# Nanobody mutations against a Bola-like protein

The target is a Bola-like protein from Pezizomycotina.

Target sequence: MSASSGVTPESLKALLEEKVGAVHVEIADLSGGCGQMFEAVIVSQQFEKKTTLARHRLVNAALKEQIAAIHAWTPKCHTPEEWEKKKAQA

Starting nanobody, numbered sequentially along the chain: QVQLQESGGGLVQPGGSLRLSCAASGSISSFNNMGWYRQDPGKGRELVALIYRRGYKLYAGSVKGRFTISRDNAKNTVYLEMSSLKPEDTAVYYCNAYSSDVIGNSEDFWGQGTQVTVSS

Here is the predicted structure of the unmutated complex.
């Protein structure tokens, strides 16, 4: 296994809940468990009335240290209303 | 195995109130969210209200200010206080519980439904 970043889905979820007010989080480790590449679904009311860019800035500021420790970070930011509509279409 | 037991539906006059309850039992002791959907004959289910584990509440626009959702985590029970009821609130109301892990494995659980009829 390549060197681990020390960043885990559980640690990312906890920070998103604490700093971004996330009510729902899904994290995929795309690096086969090495903790180097993550894709995230993040649901928070703090994203209301914000552009995609503003939402990403909010998340990336909250996770600055973790993002610096990994190779790739891809957030998908939704409000609770957007997320529930997305689930209904799936 | 999860079972959802609904109660509190019935017939009420316009302007009246009802309180729905839904208790969850079985192998899952904590859900990401619980809530209520409703369905008119010949239509799909519509979200009415959800409450998330961390306490955030989401309402459909048509019920904001009239309905209140709450949750008793110790009893694994969700409540819907409905006031100022209108004929258009007539529907079968379904309890929903949603479980998801951090990597996105998820499952929805549904009750059998309870009829709410608002008629003069």

All structures and binding outcomes here are computed, and none has been tested by experiment.

## CDR2 and the neighbouring loops

The N33D, Y56F, G104K variant is predicted to be far less able to bind than the starting design, our first reference. In that design, Y56 of CDR2 rests against target V23, Q45 and P80, while binder N33 and G104 only graze the surface. The variant cannot be placed with confidence, and no single mutation can be blamed.

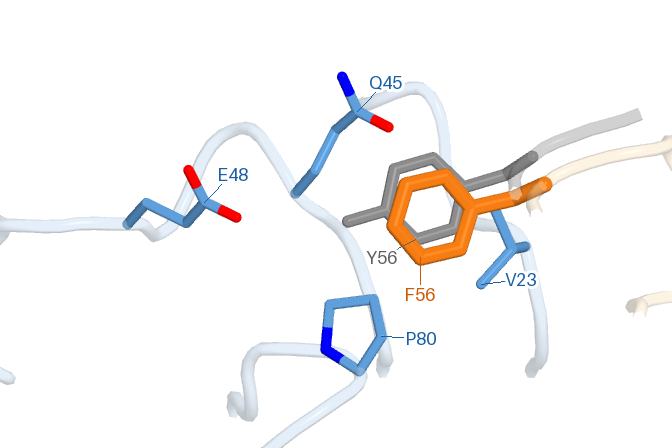
Y56F near target V23, Q45, E48 and P80, with the old side chain gray, the new one orange and target residues blue. Each close-up shows one of several predicted models, with close polar atoms joined by dashes; the text follows the consensus of the predictions, so the two can differ.

Y52N in CDR2 likely makes a far poorer binder than the reference. The tyrosine lays its ring against target V23 and P80 and hydrogen-bonds to E84. With asparagine no reliable pose emerges, presumably because the short amide cannot both cover that nonpolar patch and reach the carboxylate.

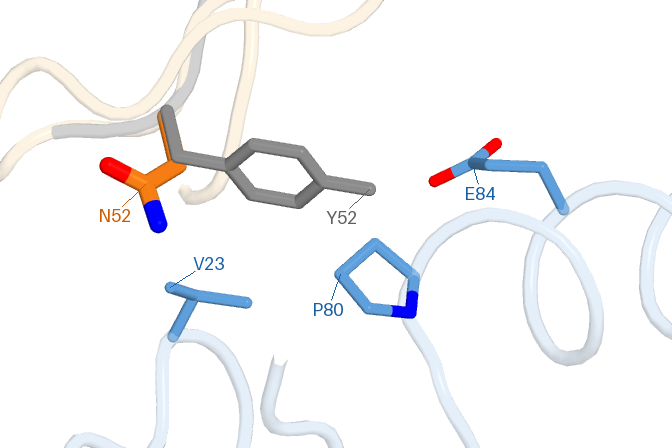
Y52N laid onto the reference pose, with target V23, P80 and E84.

Our model suggests that R54T greatly enhances recognition of the target. This CDR2 arginine forms a salt bridge with target E17, whereas threonine sits against target V23. Exposed salt bridges often contribute little, so a compact side chain on a nonpolar surface may be the better trade. R54T is carried forward in the new reference.

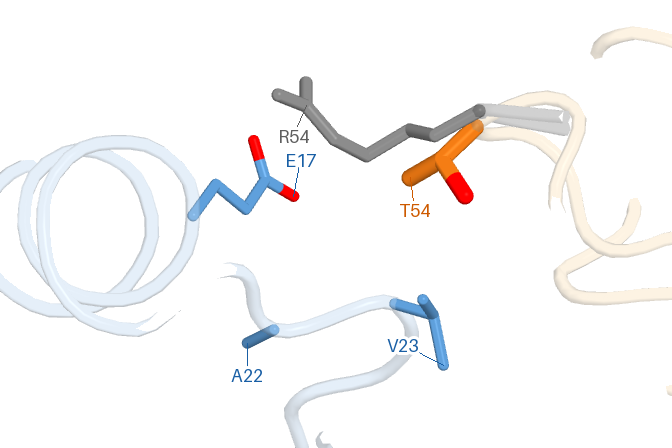
R54T with target E17, A22 and V23.

The N33Q, Y52D, S100R variant is expected to be much less able to bind. In the reference, binder Y52 now lies against target V23 and H24, still bonded to E84, and S100 in CDR3 hydrogen-bonds to target E26. The variant has no dependable pose. Losing Y52 is a plausible cause given Y52N, though the other mutations may contribute.

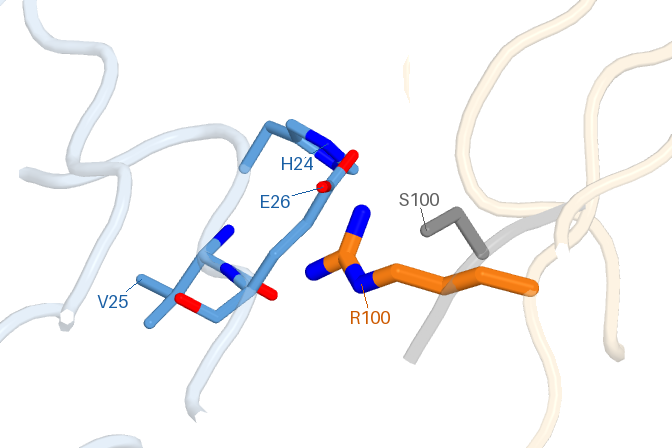
S100R superimposed on the reference pose, with target H24, V25 and E26.

Y56V, L58Y and S100T together likely give a far poorer binder. Binder Y56 and L58 both cover target P80, and this variant shrinks one and enlarges the other, while adding a methyl group beside target E26. The model finds no convincing arrangement, so these effects cannot be separated.

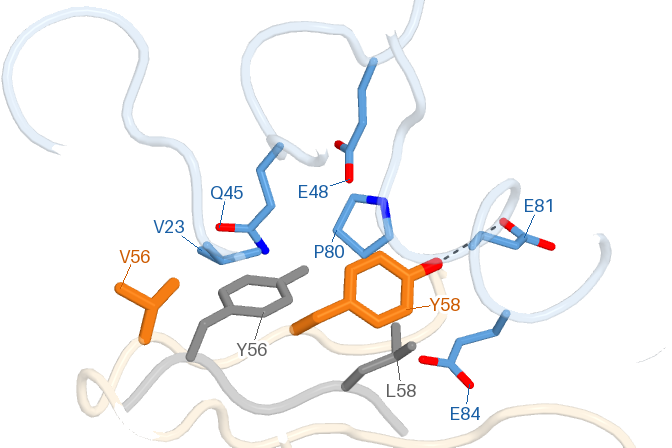
L58Y and Y56V near target V23, Q45, P80 and E81.

Our model suggests that L50F, Y56F and L58N severely hinder recognition. All are in CDR2: they add bulk against target E84, remove a tyrosine hydroxyl and put a polar amide where leucine meets target P80. With no trustworthy pose, any of them could be responsible.

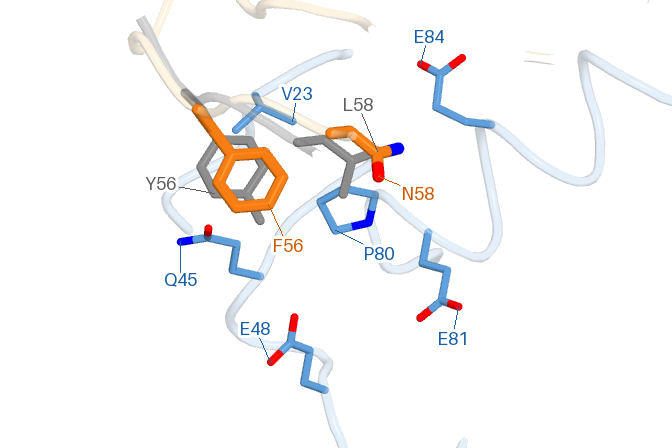
Y56F and L58N near target V23, Q45, P80 and E81.

## CDR1 and CDR3 along the target strand

The N33G, L50F, Y98F variant is predicted to be less able to bind. Y98 in CDR3 hydrogen-bonds to target E26 and leans on K87; phenylalanine loses both contacts and meets target H24 instead. Binder F50 still touches target E84, while G33 has no stable partner. The nanobody shifts, bringing its framework Y37 onto target E84 and A88 and taking its N32 and Y52 off target H24. The missing hydroxyl may matter, but it is not tested alone.

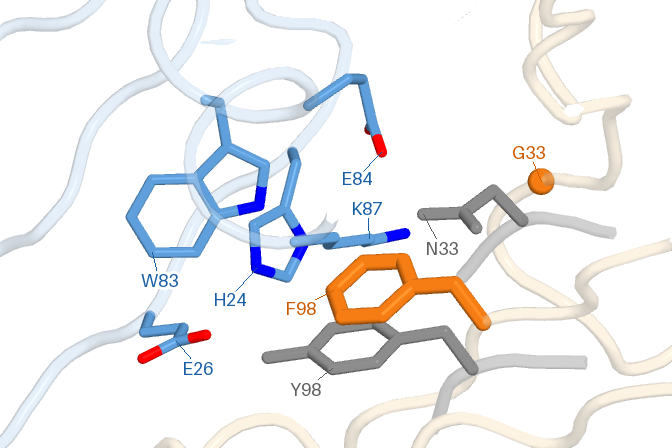
Y98F and N33G with target H24, E26, W83, E84 and K87.

N32S, S100A and D101T likely make a better binder than the reference. Binder S32 gives up a hydrogen bond to target H24, and binder A100 gives up one to target E26 while staying packed against it. In CDR3, the loosely engaged D101 becomes a threonine whose backbone hydrogen-bonds to that of target I27. This strand pairing, and one less negative charge near target E26, may outweigh the lost bonds. All three mutations join R54T in the reference.

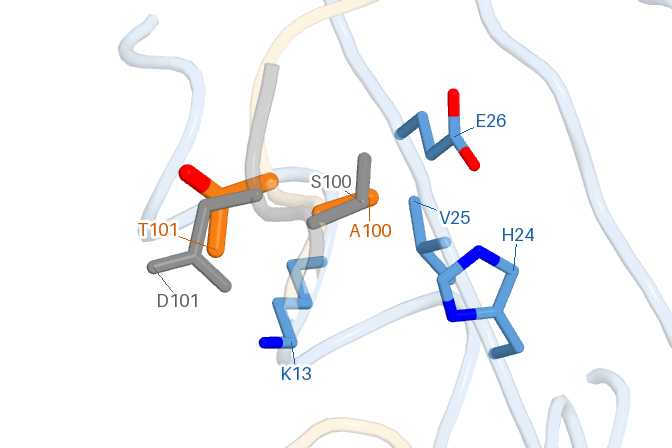
S100A and D101T with target K13, H24, V25 and E26.

Our model suggests that Y98W, A100S and V102L strongly impair recognition. All three CDR3 positions lie by target E26 in the reference, where Y98 bonds to it, A100 rests on it and V102 brushes it. The variant cannot be placed reliably, leaving no new contacts to interpret.

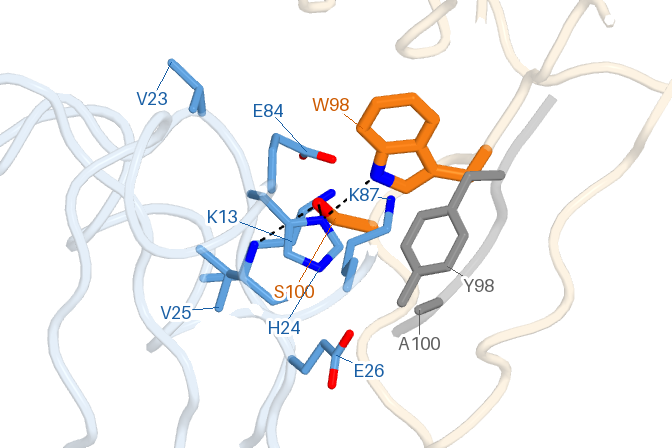
Y98W and A100S near target H24, V25, E26 and K87.

Y98W alone is expected to leave the nanobody far less able to bind. Again there is no credible pose, so this mutation could account for the previous result. Tryptophan is aromatic too, but it lacks the hydroxyl and may fit poorly between target E26 and K87.

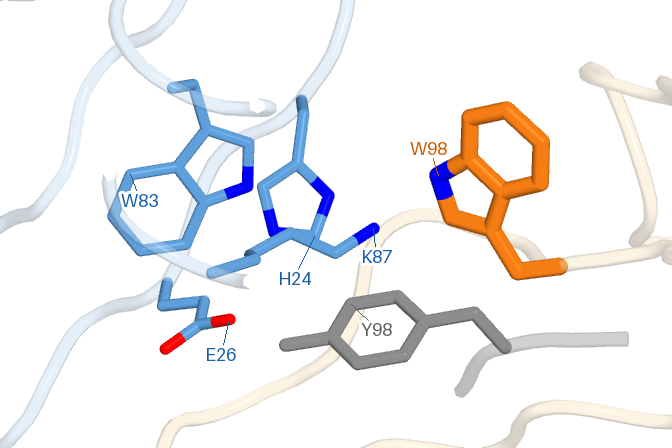
Y98W with target H24, E26, W83 and K87.

With N33T, the binder is likely on par with the reference. Both side chains at this CDR1 position only skim target E84 and K87, so there seems little to gain or lose. The reference keeps N33.

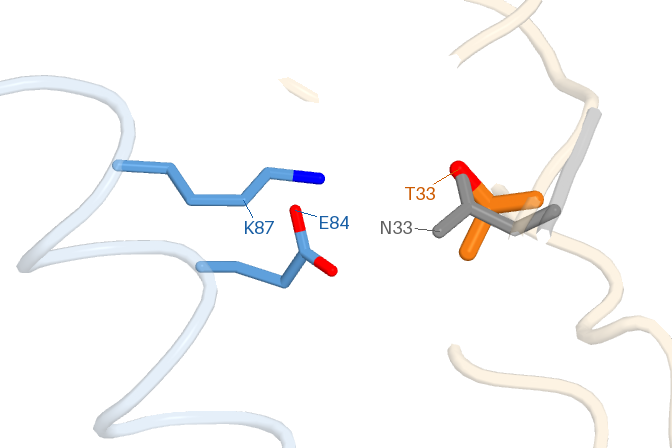
N33T with target E84 and K87.

Our model suggests that S32T in CDR1 greatly hinders recognition. Serine hardly reaches target H24, whereas threonine presses against it, and binder Y52 loses its own contact with that histidine. The extra methyl may be displacing a more useful interaction.

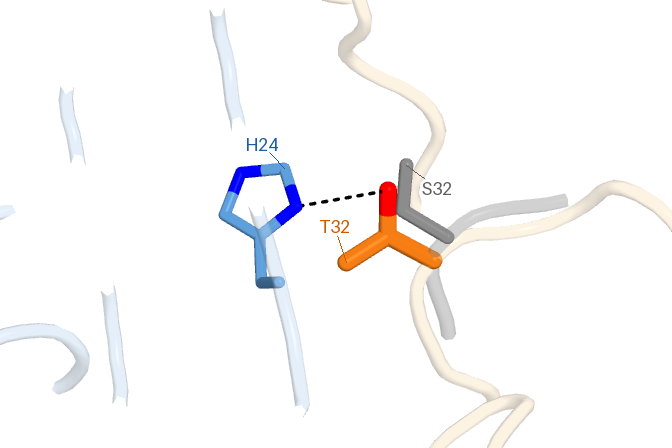
S32T beside target H24.

## Around the target's C-terminal helix

The Y98Q variant is predicted to be much less able to bind. Glutamine hydrogen-bonds to target K87, but the tyrosine's packing there and its bond to target E26 are gone. Binder S32 also gains a bond to target H24. Apparently these new polar contacts cannot replace a ring that spans from helix to strand.

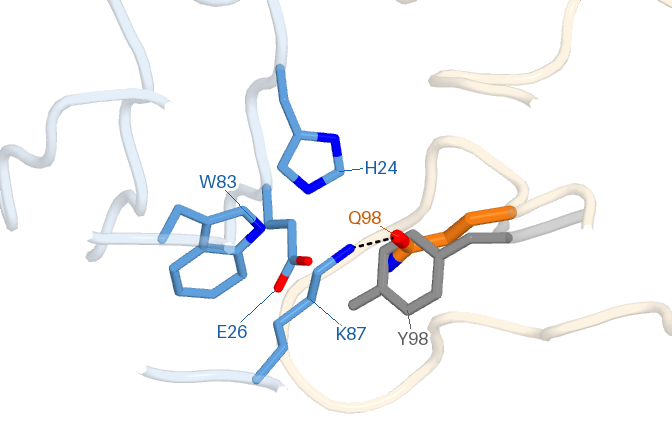
Y98Q with target H24, E26, W83 and K87.

L50W in CDR2 likely gives a far poorer binder. Tryptophan keeps leucine's contact with target E84 and adds a hydrogen bond to it. Binder Y52 now also packs against that glutamate, and binder N33 and Y98 gain contacts with target H24. These gains do not explain the outcome.

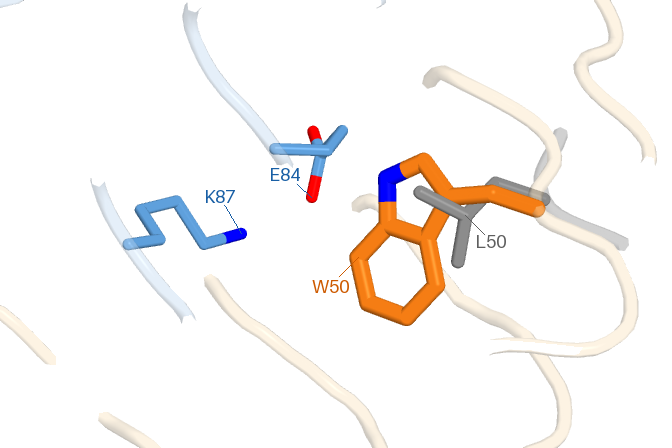
L50W with target E84 and K87.

Our model suggests that T54V, Y98D and T101S sharply reduce recognition. No pose is dependable. The threonine replacements, beside target V23 and I27, are chemically modest, while Y98D removes the ring and puts an acid near target E26. That makes Y98D the main suspect, though it is not isolated here.

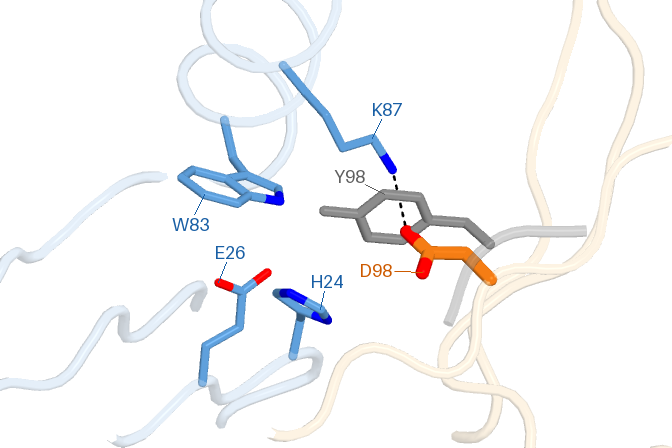
Y98D with target H24, E26, W83 and K87.

## The ends of the strand contact

The S32N reversion is expected to leave the nanobody less able to bind. Asparagine regains its hydrogen bond and packing with target H24, and binder Y98 also comes against that residue. This suggests that N32S contributed to the earlier gain. Together with S32T, it argues for only a light touch from position 32.

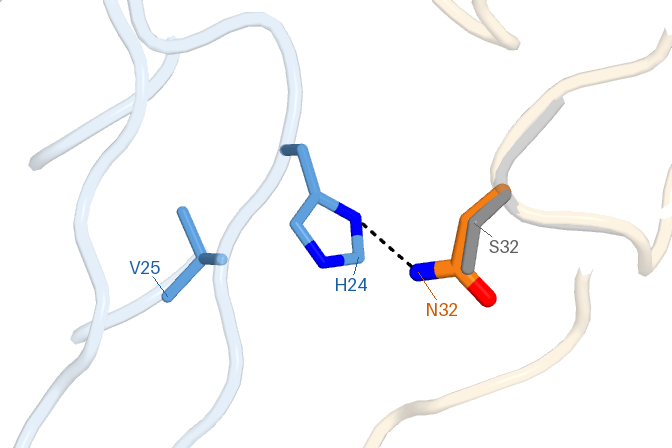
S32N with target H24 and V25.

V102D likely leaves the binder level with the reference. This CDR3 valine only brushes target E26 and I27, and aspartate does the same while also grazing target A28. The side chain probably faces enough solvent to tolerate a charge. V102 stays.

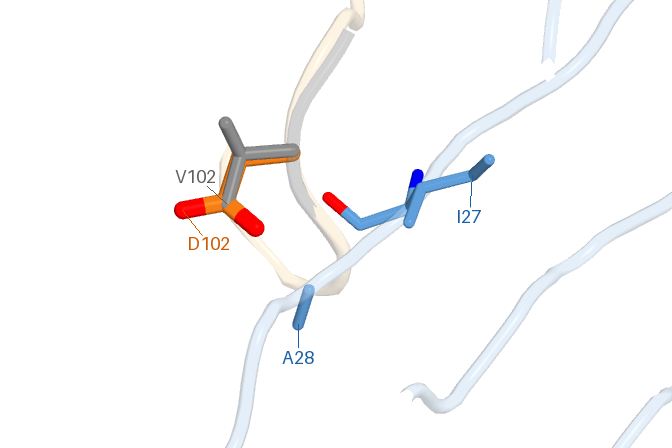
V102D with target I27 and A28.

## The whole interface

The best design carries N32S, R54T, S100A and D101T. It is predicted to bind far better than the starting nanobody, with moderate confidence in the modelled interface.

Final sequence: QVQLQESGGGLVQPGGSLRLSCAASGSISSFSNMGWYRQDPGKGRELVALIYRTGYKLYAGSVKGRFTISRDNAKNTVYLEMSSLKPEDTAVYYCNAYSATVIGNSEDFWGQGTQVTVSS

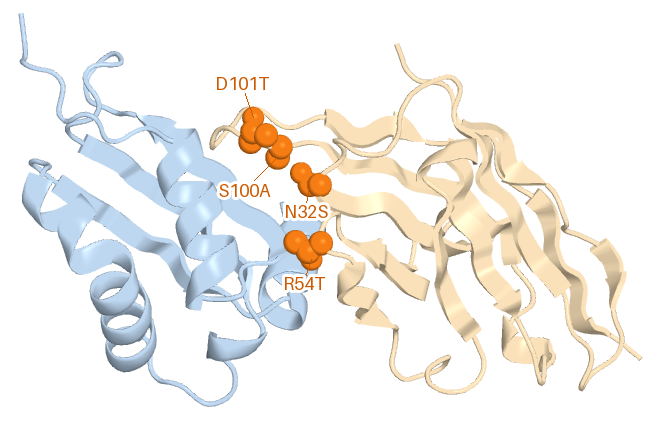
The final complex, with the target pale blue, the binder pale orange and side chains that differ from the start as orange spheres.

The predictions favor tyrosines at binder positions 52 and 98, each combining packing with a hydrogen bond. Y52 covers target V23 and H24 and bonds to E84, while Y98 links target K87 and E26. Around them, binder L47, L50, Y56 and L58 cover the surface formed by target V23, Q45, P80, E81 and E84, although of these only L50 is tested alone.

Small side chains are favored nearby: threonine at binder position 54 against target V23, and serine at 32 beside target H24. Along the strand, the preferred CDR3 has A100 against target E26 and T101 paired with the backbone of target I27, though their separate contributions are unknown. Binder I103 spreads over target E26 to A28 and E39 to V41, and binder R53 forms a salt bridge with target E17 despite lying near the like charge of target K13; neither is varied.

The model tolerates N33T and V102D at the rim. It disfavors replacing Y52 or Y98, putting tryptophan at binder position 50, or enlarging S32, even when the mutation adds a hydrogen bond.